This site on the Halobacterial output domain-containing protein from Natronococcus poses a mixed chemical problem. A helix and a neighbouring strand present greasy side chains, interspersed with acidic ones and backbone groups that can hydrogen-bond. A binder has to cover the grease without stranding polar groups away from water. All structures and binding effects here were computed, and none was tested by experiment.

Target sequence: MGSEQVIQDVQSYETPTTSVVRAVAELEETDITELEPLYEAIDTNALNVLLDAPGTQIEVTFEYGEYLITVTNGGELTVEECEFTRNPGENPRR

Starting minibinder: GSERPSKTLRALYRTIRAIRRILNRMKKKKPLRIRFPLTVESNDGGSVTLEFYFDGGAGDAVEQLDRFVESEPFKEFVAKAEKAQ

Backbone model:
């Protein structure tokens, strides 16, 4: 397990997409302006609307830069670093 | 498909339709994956659950959702949910 994982909560006063960018910038220890624009990875307006939809618990997973992002409408945010290629047959669950 | 779904099932279809509308307007970028459970609670305190899963690498999100709603697993879920009422 060489990859870094960050589990955070989406802040109630900001949109999910803002929380994603902020979390990645913190992990990279850089300014947000240095990151690939999130809208090139995912339709940010649609994501925010989808995660605000009532009636079910939606989980969205997508790639952003070298990260795999998982975000839910419950406010959970997971950022995983994708170390180059995981070896086939490696046991990522313990 | 029931000709006249219960109140609970009408709420379920409203949720699916709302999600469908969002996905239909979504601009295509990189592939994404979406997962959400559909749950109908029974009067007995139990529940019936079916999960929708969309993999953007496998094609259009709206098309996959439409096929899911027409699928045998979904029809069975609806039938079970009607019995739970």
């Amino acid at each position: 397990m060489g990859s870094e994982q960050v589990i955070q909560d989406v802040q109630s006063y900001e949109t999910p997409t803002t929380s994603v960018v902020r979390a990645v910038a913190e992990l990279e220890e850089t300014d947000i302006t240095e990151l690939e624009p999130l809208y090139e990875a995912i339709d940010t307006n649609a994501l925010n609307v989808l995660l605000d939809a009532p009636g079910t618990q939606i989980e969205v997973t997508f790639e952003y830069g070298e990260y795999l992002i998982t975000v839910t409408n419950g406010g959970e945010l997971t950022v995983e670093e994708c170390e180059f290629t995981r070896n086939p047959g490696e046991n990522p669950r313990r | 498909g029931s000709e006249r779904p219960s109140k609970t099932l009408r709420a379920l279809y409203r949720t699916i339709r709302a999600i469908r509308r969002i996905l239909n307007r979504m601009k295509k970028k990189k592939p994404l994956r979406i997962r959400f459970p559909l749950t109908v609670e029974s009067n007995d305190g139990g529940s019936v659950t079916l999960e929708f899963y969309f993999d953007g690498g496998a094609g259009d999100a709206v098309e996959q959702l439409d096929r899911f709603v027409e699928s045998e697993p979904f029809k069975e879920f609806v039938a079970k949910a009607e019995k739970a009422q």

The 85-residue binder began with its first helix against the target's Ala46, Val49, Leu50 and Ile58, and its first strand paired with the target's strand at Glu59 and Thr61. Each variant edited the running best, initially this design.

## Variant 1

R33F + R35N replaced two strand arginines, one lying against the target's Thr61, the other salt-bridged to its Glu59. Had these edits gone ahead, the running best would have remained the better predicted binder. Both backbone hydrogen bonds survived, but the pose shifted and the salt bridge disappeared, suggesting that positive charge helped beside this acidic strand.

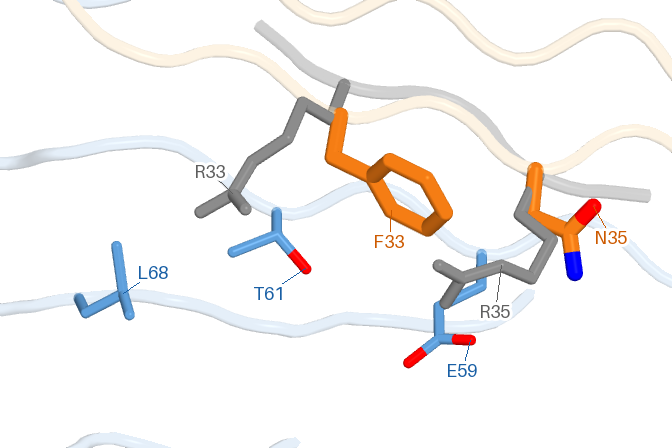
R33F + R35N near the target's Glu59, Thr61 and Leu68, with old side chains gray, new ones orange and target residues blue. Each close-up shows one of several predicted models, with close polar atoms joined by dashes; only those that persist from model to model count as bonds in the text.

## Variant 2

L23F + R35I changed a helix leucine that grazed the target's Leu50, and the arginine paired with its Glu59. Predicted affinity fell sharply. The pose moved, and Phe23 found no stable partner. Ile35 still lay against Glu59 but, like asparagine, offered no countercharge, a plausible contributor.

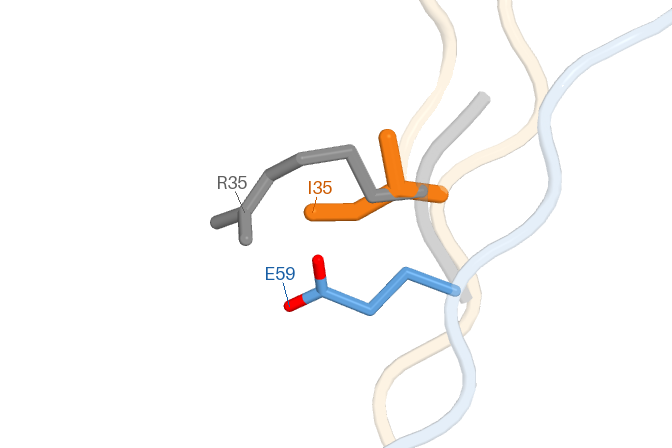
R35I beside the target's Glu59.

## Variant 3

L32Y + I34L altered the binder's strand, where Leu32 contacted the target's Ile42 and Ile34 brushed its Leu50 and Ile58 through Val60. Think of this pair as a large predicted downgrade. The binder could not be placed reliably, so no contacts explained the loss.

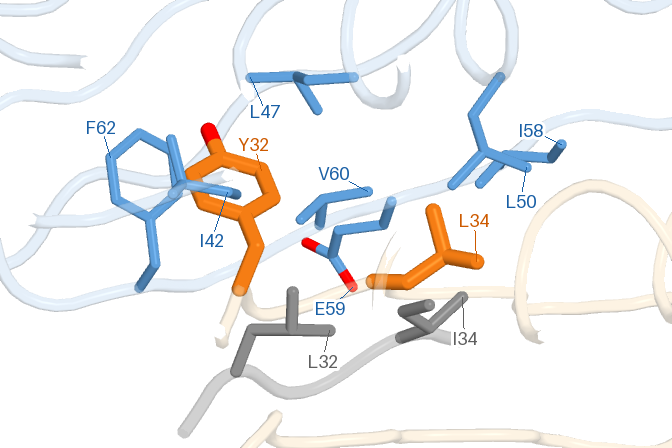
L32Y + I34L, overlaid on the earlier pose, near the target's Ile42, Leu50, Val60 and Phe62.

## Variant 4

I19V + P37I edited a helix isoleucine touching the target's Ile58, and a strand proline that contacted its Gln57 and hydrogen-bonded to its Thr56. With these in place, the binder outperformed the running best in prediction, and both edits were carried forward.

In a shifted pose, binder residues Thr15, Ala18 and Val19 met the target's Leu50, and Arg21 formed a salt bridge with its Asp43. Ile37 bonded backbone to backbone with the target's Gln57. Proline lacks an amide hydrogen, so replacing it may have extended the strand pairing, though neither edit was tested alone.

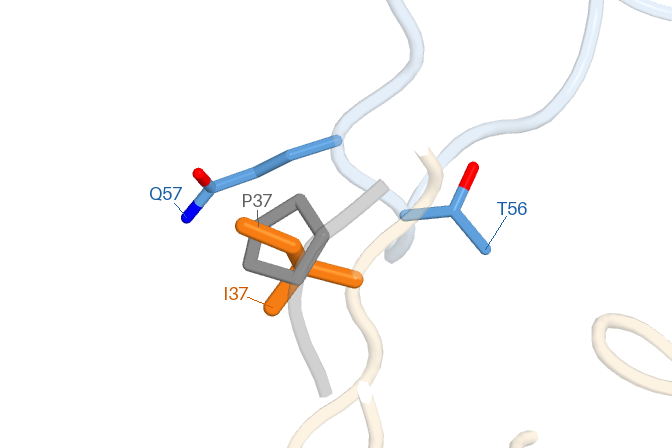
P37I beside the target's Thr56 and Gln57.

## Variant 5

T15W + I22F enlarged two helix residues: Thr15 touched the target's Leu50, while Ile22 nestled among its Ile42, Ala46, Leu47 and Leu50. The running best stayed far ahead in predicted binding. Phe22 kept those partners and Trp15 reached the target's Thr56 and Ile58, but the binder's Ala18 and Arg21 lost contacts. The rings may have propped the helix away.

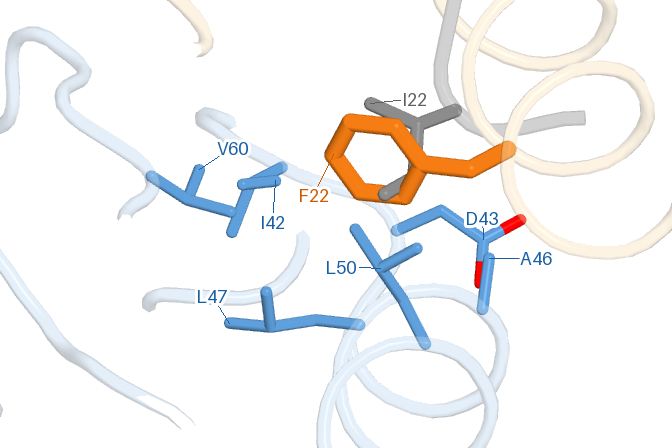
I22F among the target's Ile42, Ala46, Leu47 and Leu50.

## Variant 6

I34R + I37A replaced strand isoleucines that rested on the target's Val60 and paired with its Gln57, respectively. Predicted affinity dropped steeply. No dependable pose emerged, although forcing a charge against a hydrophobic valine would generally be costly.

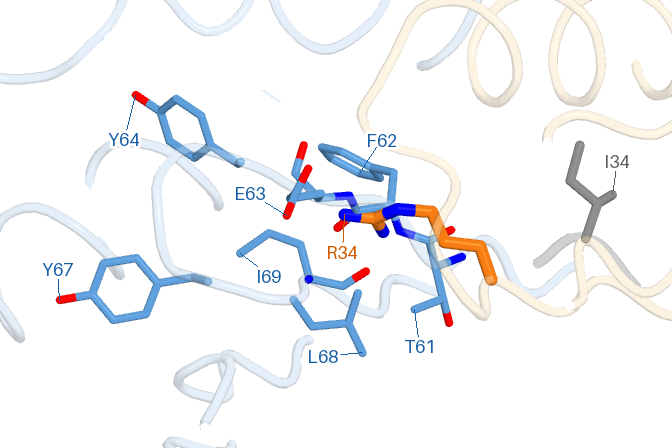
I34R, overlaid on the earlier pose, near the target's Thr61, Phe62 and Glu63.

## Variant 7

R25E + R33Y changed a helix arginine salt-bridged to the target's Asp43, and the strand arginine beside its Thr61. This was a major downgrade to modelled binding. Tyr33 kept the Thr61 contacts, but Glu25 brought negative charge close to Asp43, probably turning attraction into repulsion. The binder's Lys30 also lost a salt bridge to the target's Glu63.

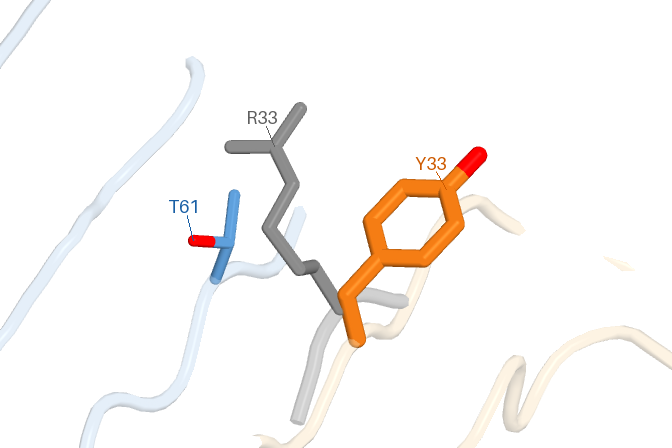
R33Y beside the target's Thr61.

## Variant 8

R33H + I37R edited the strand positions paired with the target's Thr61 and Gln57. With both in place, the binder was predicted to underperform the running best. The backbone bonds persisted and Arg37 added contact with Gln57, so the contacts did not explain the decline.

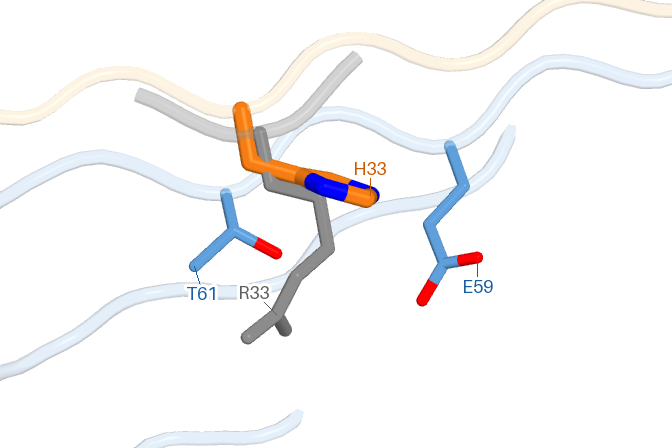
R33H near the target's Glu59 and Thr61.

## Variant 9

R21Y + K30R changed a helix arginine touching the target's Asp43 and Ala46, and a loop lysine salt-bridged to its Glu63. Adopting them would have left predicted binding far below the running best. Tyr21 only skimmed its partners, Arg30 switched to the target's Glu36, and the binder's Arg35 lost its bridge to the target's Glu59. Giving up three ion pairs for one probably hurt.

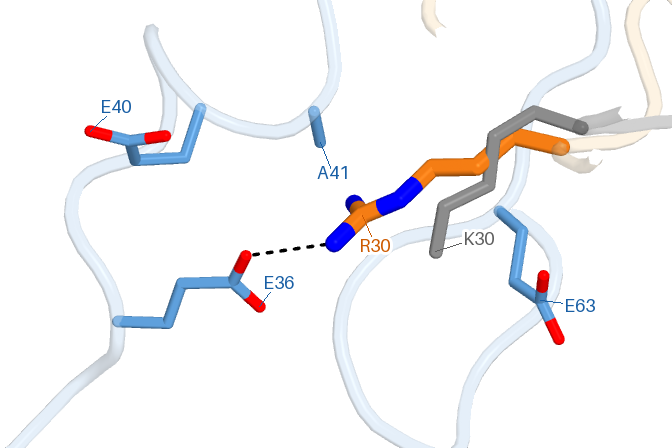
K30R near the target's Glu36, Ala41 and Glu63.

## Variant 10

T15I + R25K edited the helix residues contacting the target's Leu50 and Asp43, respectively. Predicted affinity stayed about the same, and the running best was retained. Ile15 added contacts with the target's Ala53, Thr56 and Ile58, while Lys25 traded the salt bridge for a hydrogen bond to the target's Tyr39 backbone. Gains and losses may have cancelled.

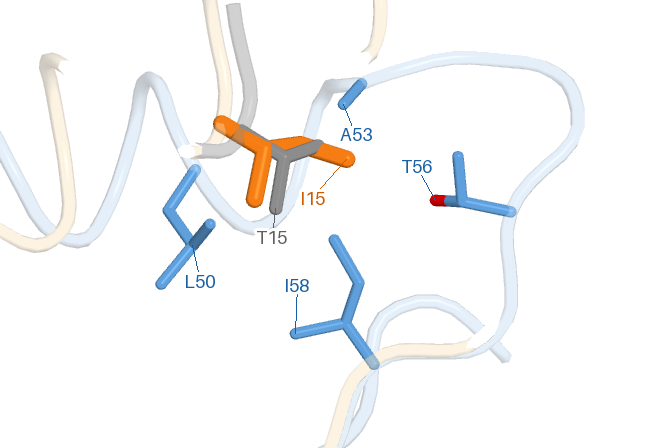
T15I among the target's Leu50, Ala53, Thr56 and Ile58.

## Variant 11

A18V + I22W enlarged the helix alanine on the target's Leu50 and the isoleucine in the adjoining hydrophobic patch. Think of these as a severe predicted downgrade. Both touched more target residues, yet the binder's Arg21 and Arg25 lost contacts with the target's Asp43. As with Phe22, extra bulk apparently displaced useful neighbours.

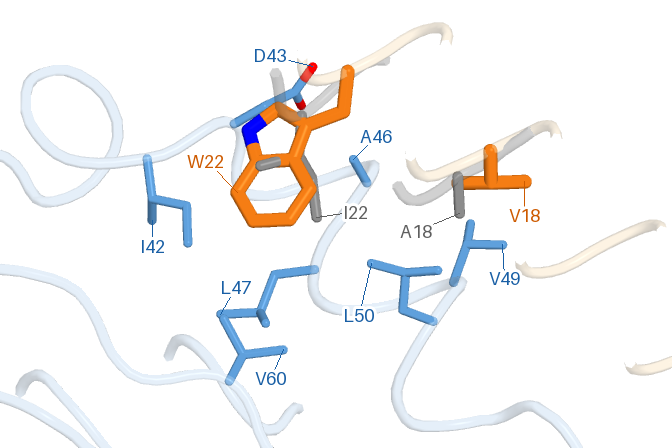
A18V + I22W near the target's Ile42, Asp43, Ala46 and Leu50.

## Variant 12

A11E + L32F changed a helix alanine grazing the target's Pro54 and Thr56, and a strand leucine grazing its Val60 through Phe62. So edited, the binder fell far short of the running best in prediction. Glu11 merely brushed Pro54 and Phe32 held no lasting contact, leaving the large loss unexplained.

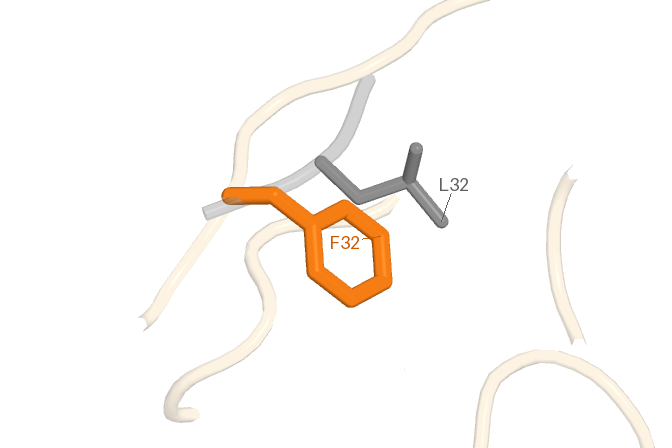
L32F, with the old binder overlaid on the new pose and no target residue near enough to draw.

## Variant 13

R14K + L32H replaced a helix arginine lightly touching the target's Val49 and Asp52, and that same strand leucine. Against this variant, the running best was much the better predicted binder. Lys14 met Val49 and His32 met the target's Glu63, but the pose shifted, and the binder's Arg35 replaced Arg33 in pairing with the target's Thr61. Leu32 may have helped hold the strand in register.

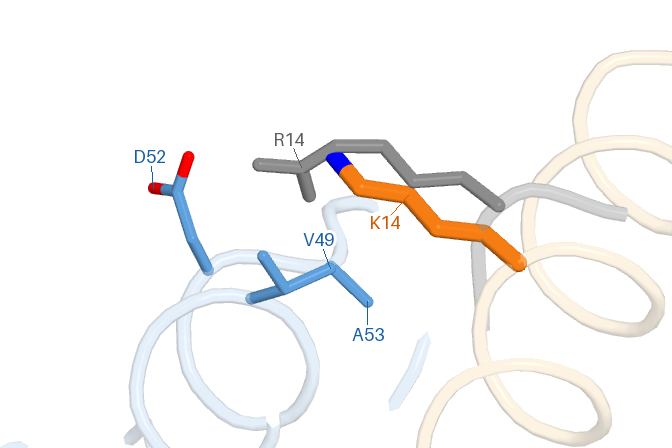
R14K near the target's Val49, Asp52 and Ala53.

## Variant 14

A11I + P31K edited the helix alanine near the target's Pro54 and a loop proline resting on its Glu63. Predicted affinity went up, and this variant became the running best. Ile11 settled against Pro54, while Lys31 hydrogen-bonded to Glu63 through its backbone. Added nonpolar contact and a freed amide could each have contributed.

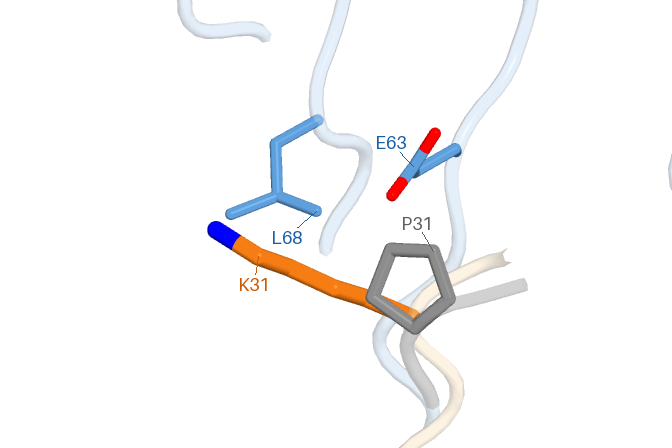
P31K near the target's Glu63 and Leu68.

## Variant 15

R33V + G59D changed the strand arginine on the target's Thr61 and a binder loop glycine with no persistent target contact. This amounted to a downgrade in predicted binding. Val33 kept the backbone bond but lost its packing against Thr61, and Asp59 found no partner. Every replacement of Arg33 had removed positive charge from beside an acidic strand, a possible common cause.

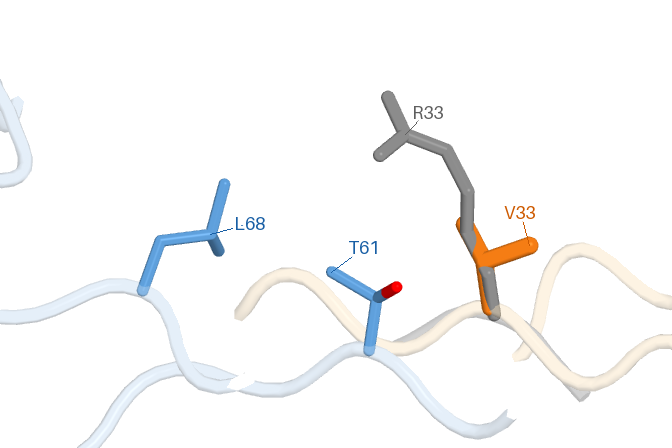
R33V near the target's Thr61 and Leu68.

## Variant 16

I22P + F36P replaced the helix isoleucine on the target's Ile42, Ala46 and Leu47, and the strand phenylalanine on its Ile58. With these in place, the binder was predicted to trail the running best by far. No trustworthy pose remained; the prolines probably disrupted helix and strand while removing hydrophobic contacts.

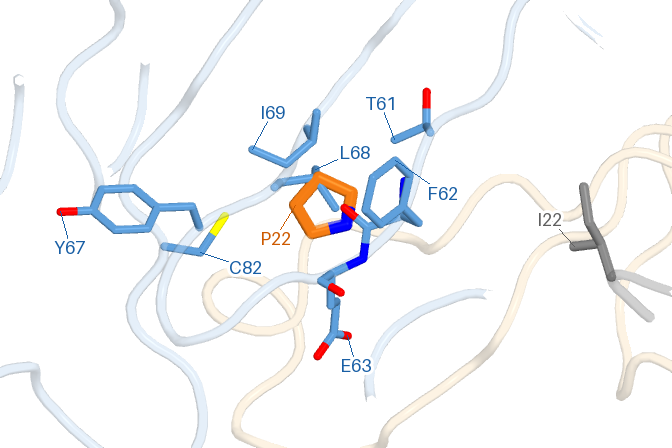
I22P, overlaid on the earlier pose, near the target's Thr61, Phe62 and Leu68.

## The overall best

Variant 14, carrying A11I + I19V + P31K + P37I, was predicted to bind far better than the start, with a confidently modelled interface.

Final sequence: GSERPSKTLRILYRTIRAVRRILNRMKKKKKLRIRFILTVESNDGGSVTLEFYFDGGAGDAVEQLDRFVESEPFKEFVAKAEKAQ

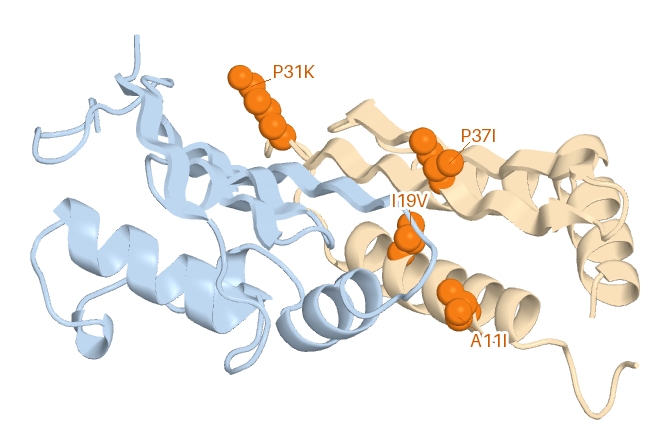
The final complex, with the target pale blue, the binder pale orange and side chains differing from the start as orange spheres.

Because edits came in pairs, individual preferences remained inferences. On the binder's helix, the predictions favored small or medium side chains at 15, 18 and 19 around the target's Leu50, Ile22 against its Ile42, Ala46 and Leu47, and Ile11 on its Pro54. Along the strand, they favored hydrophobic Ile34 and Phe36 over the target's Val60 and Ile58, with non-proline residues at 31 and 37 bonding to its Glu63 and Gln57.

Around that core, they favored positive side chains at binder positions 21 and 25 near the target's Asp43, at 30 near its Glu63, and at 33 and 35 along its acidic strand. They disfavored rings replacing the binder's Ile22 or Leu32, charge at 34, an acid facing the target's Asp43, and prolines within the contacting helix or strand.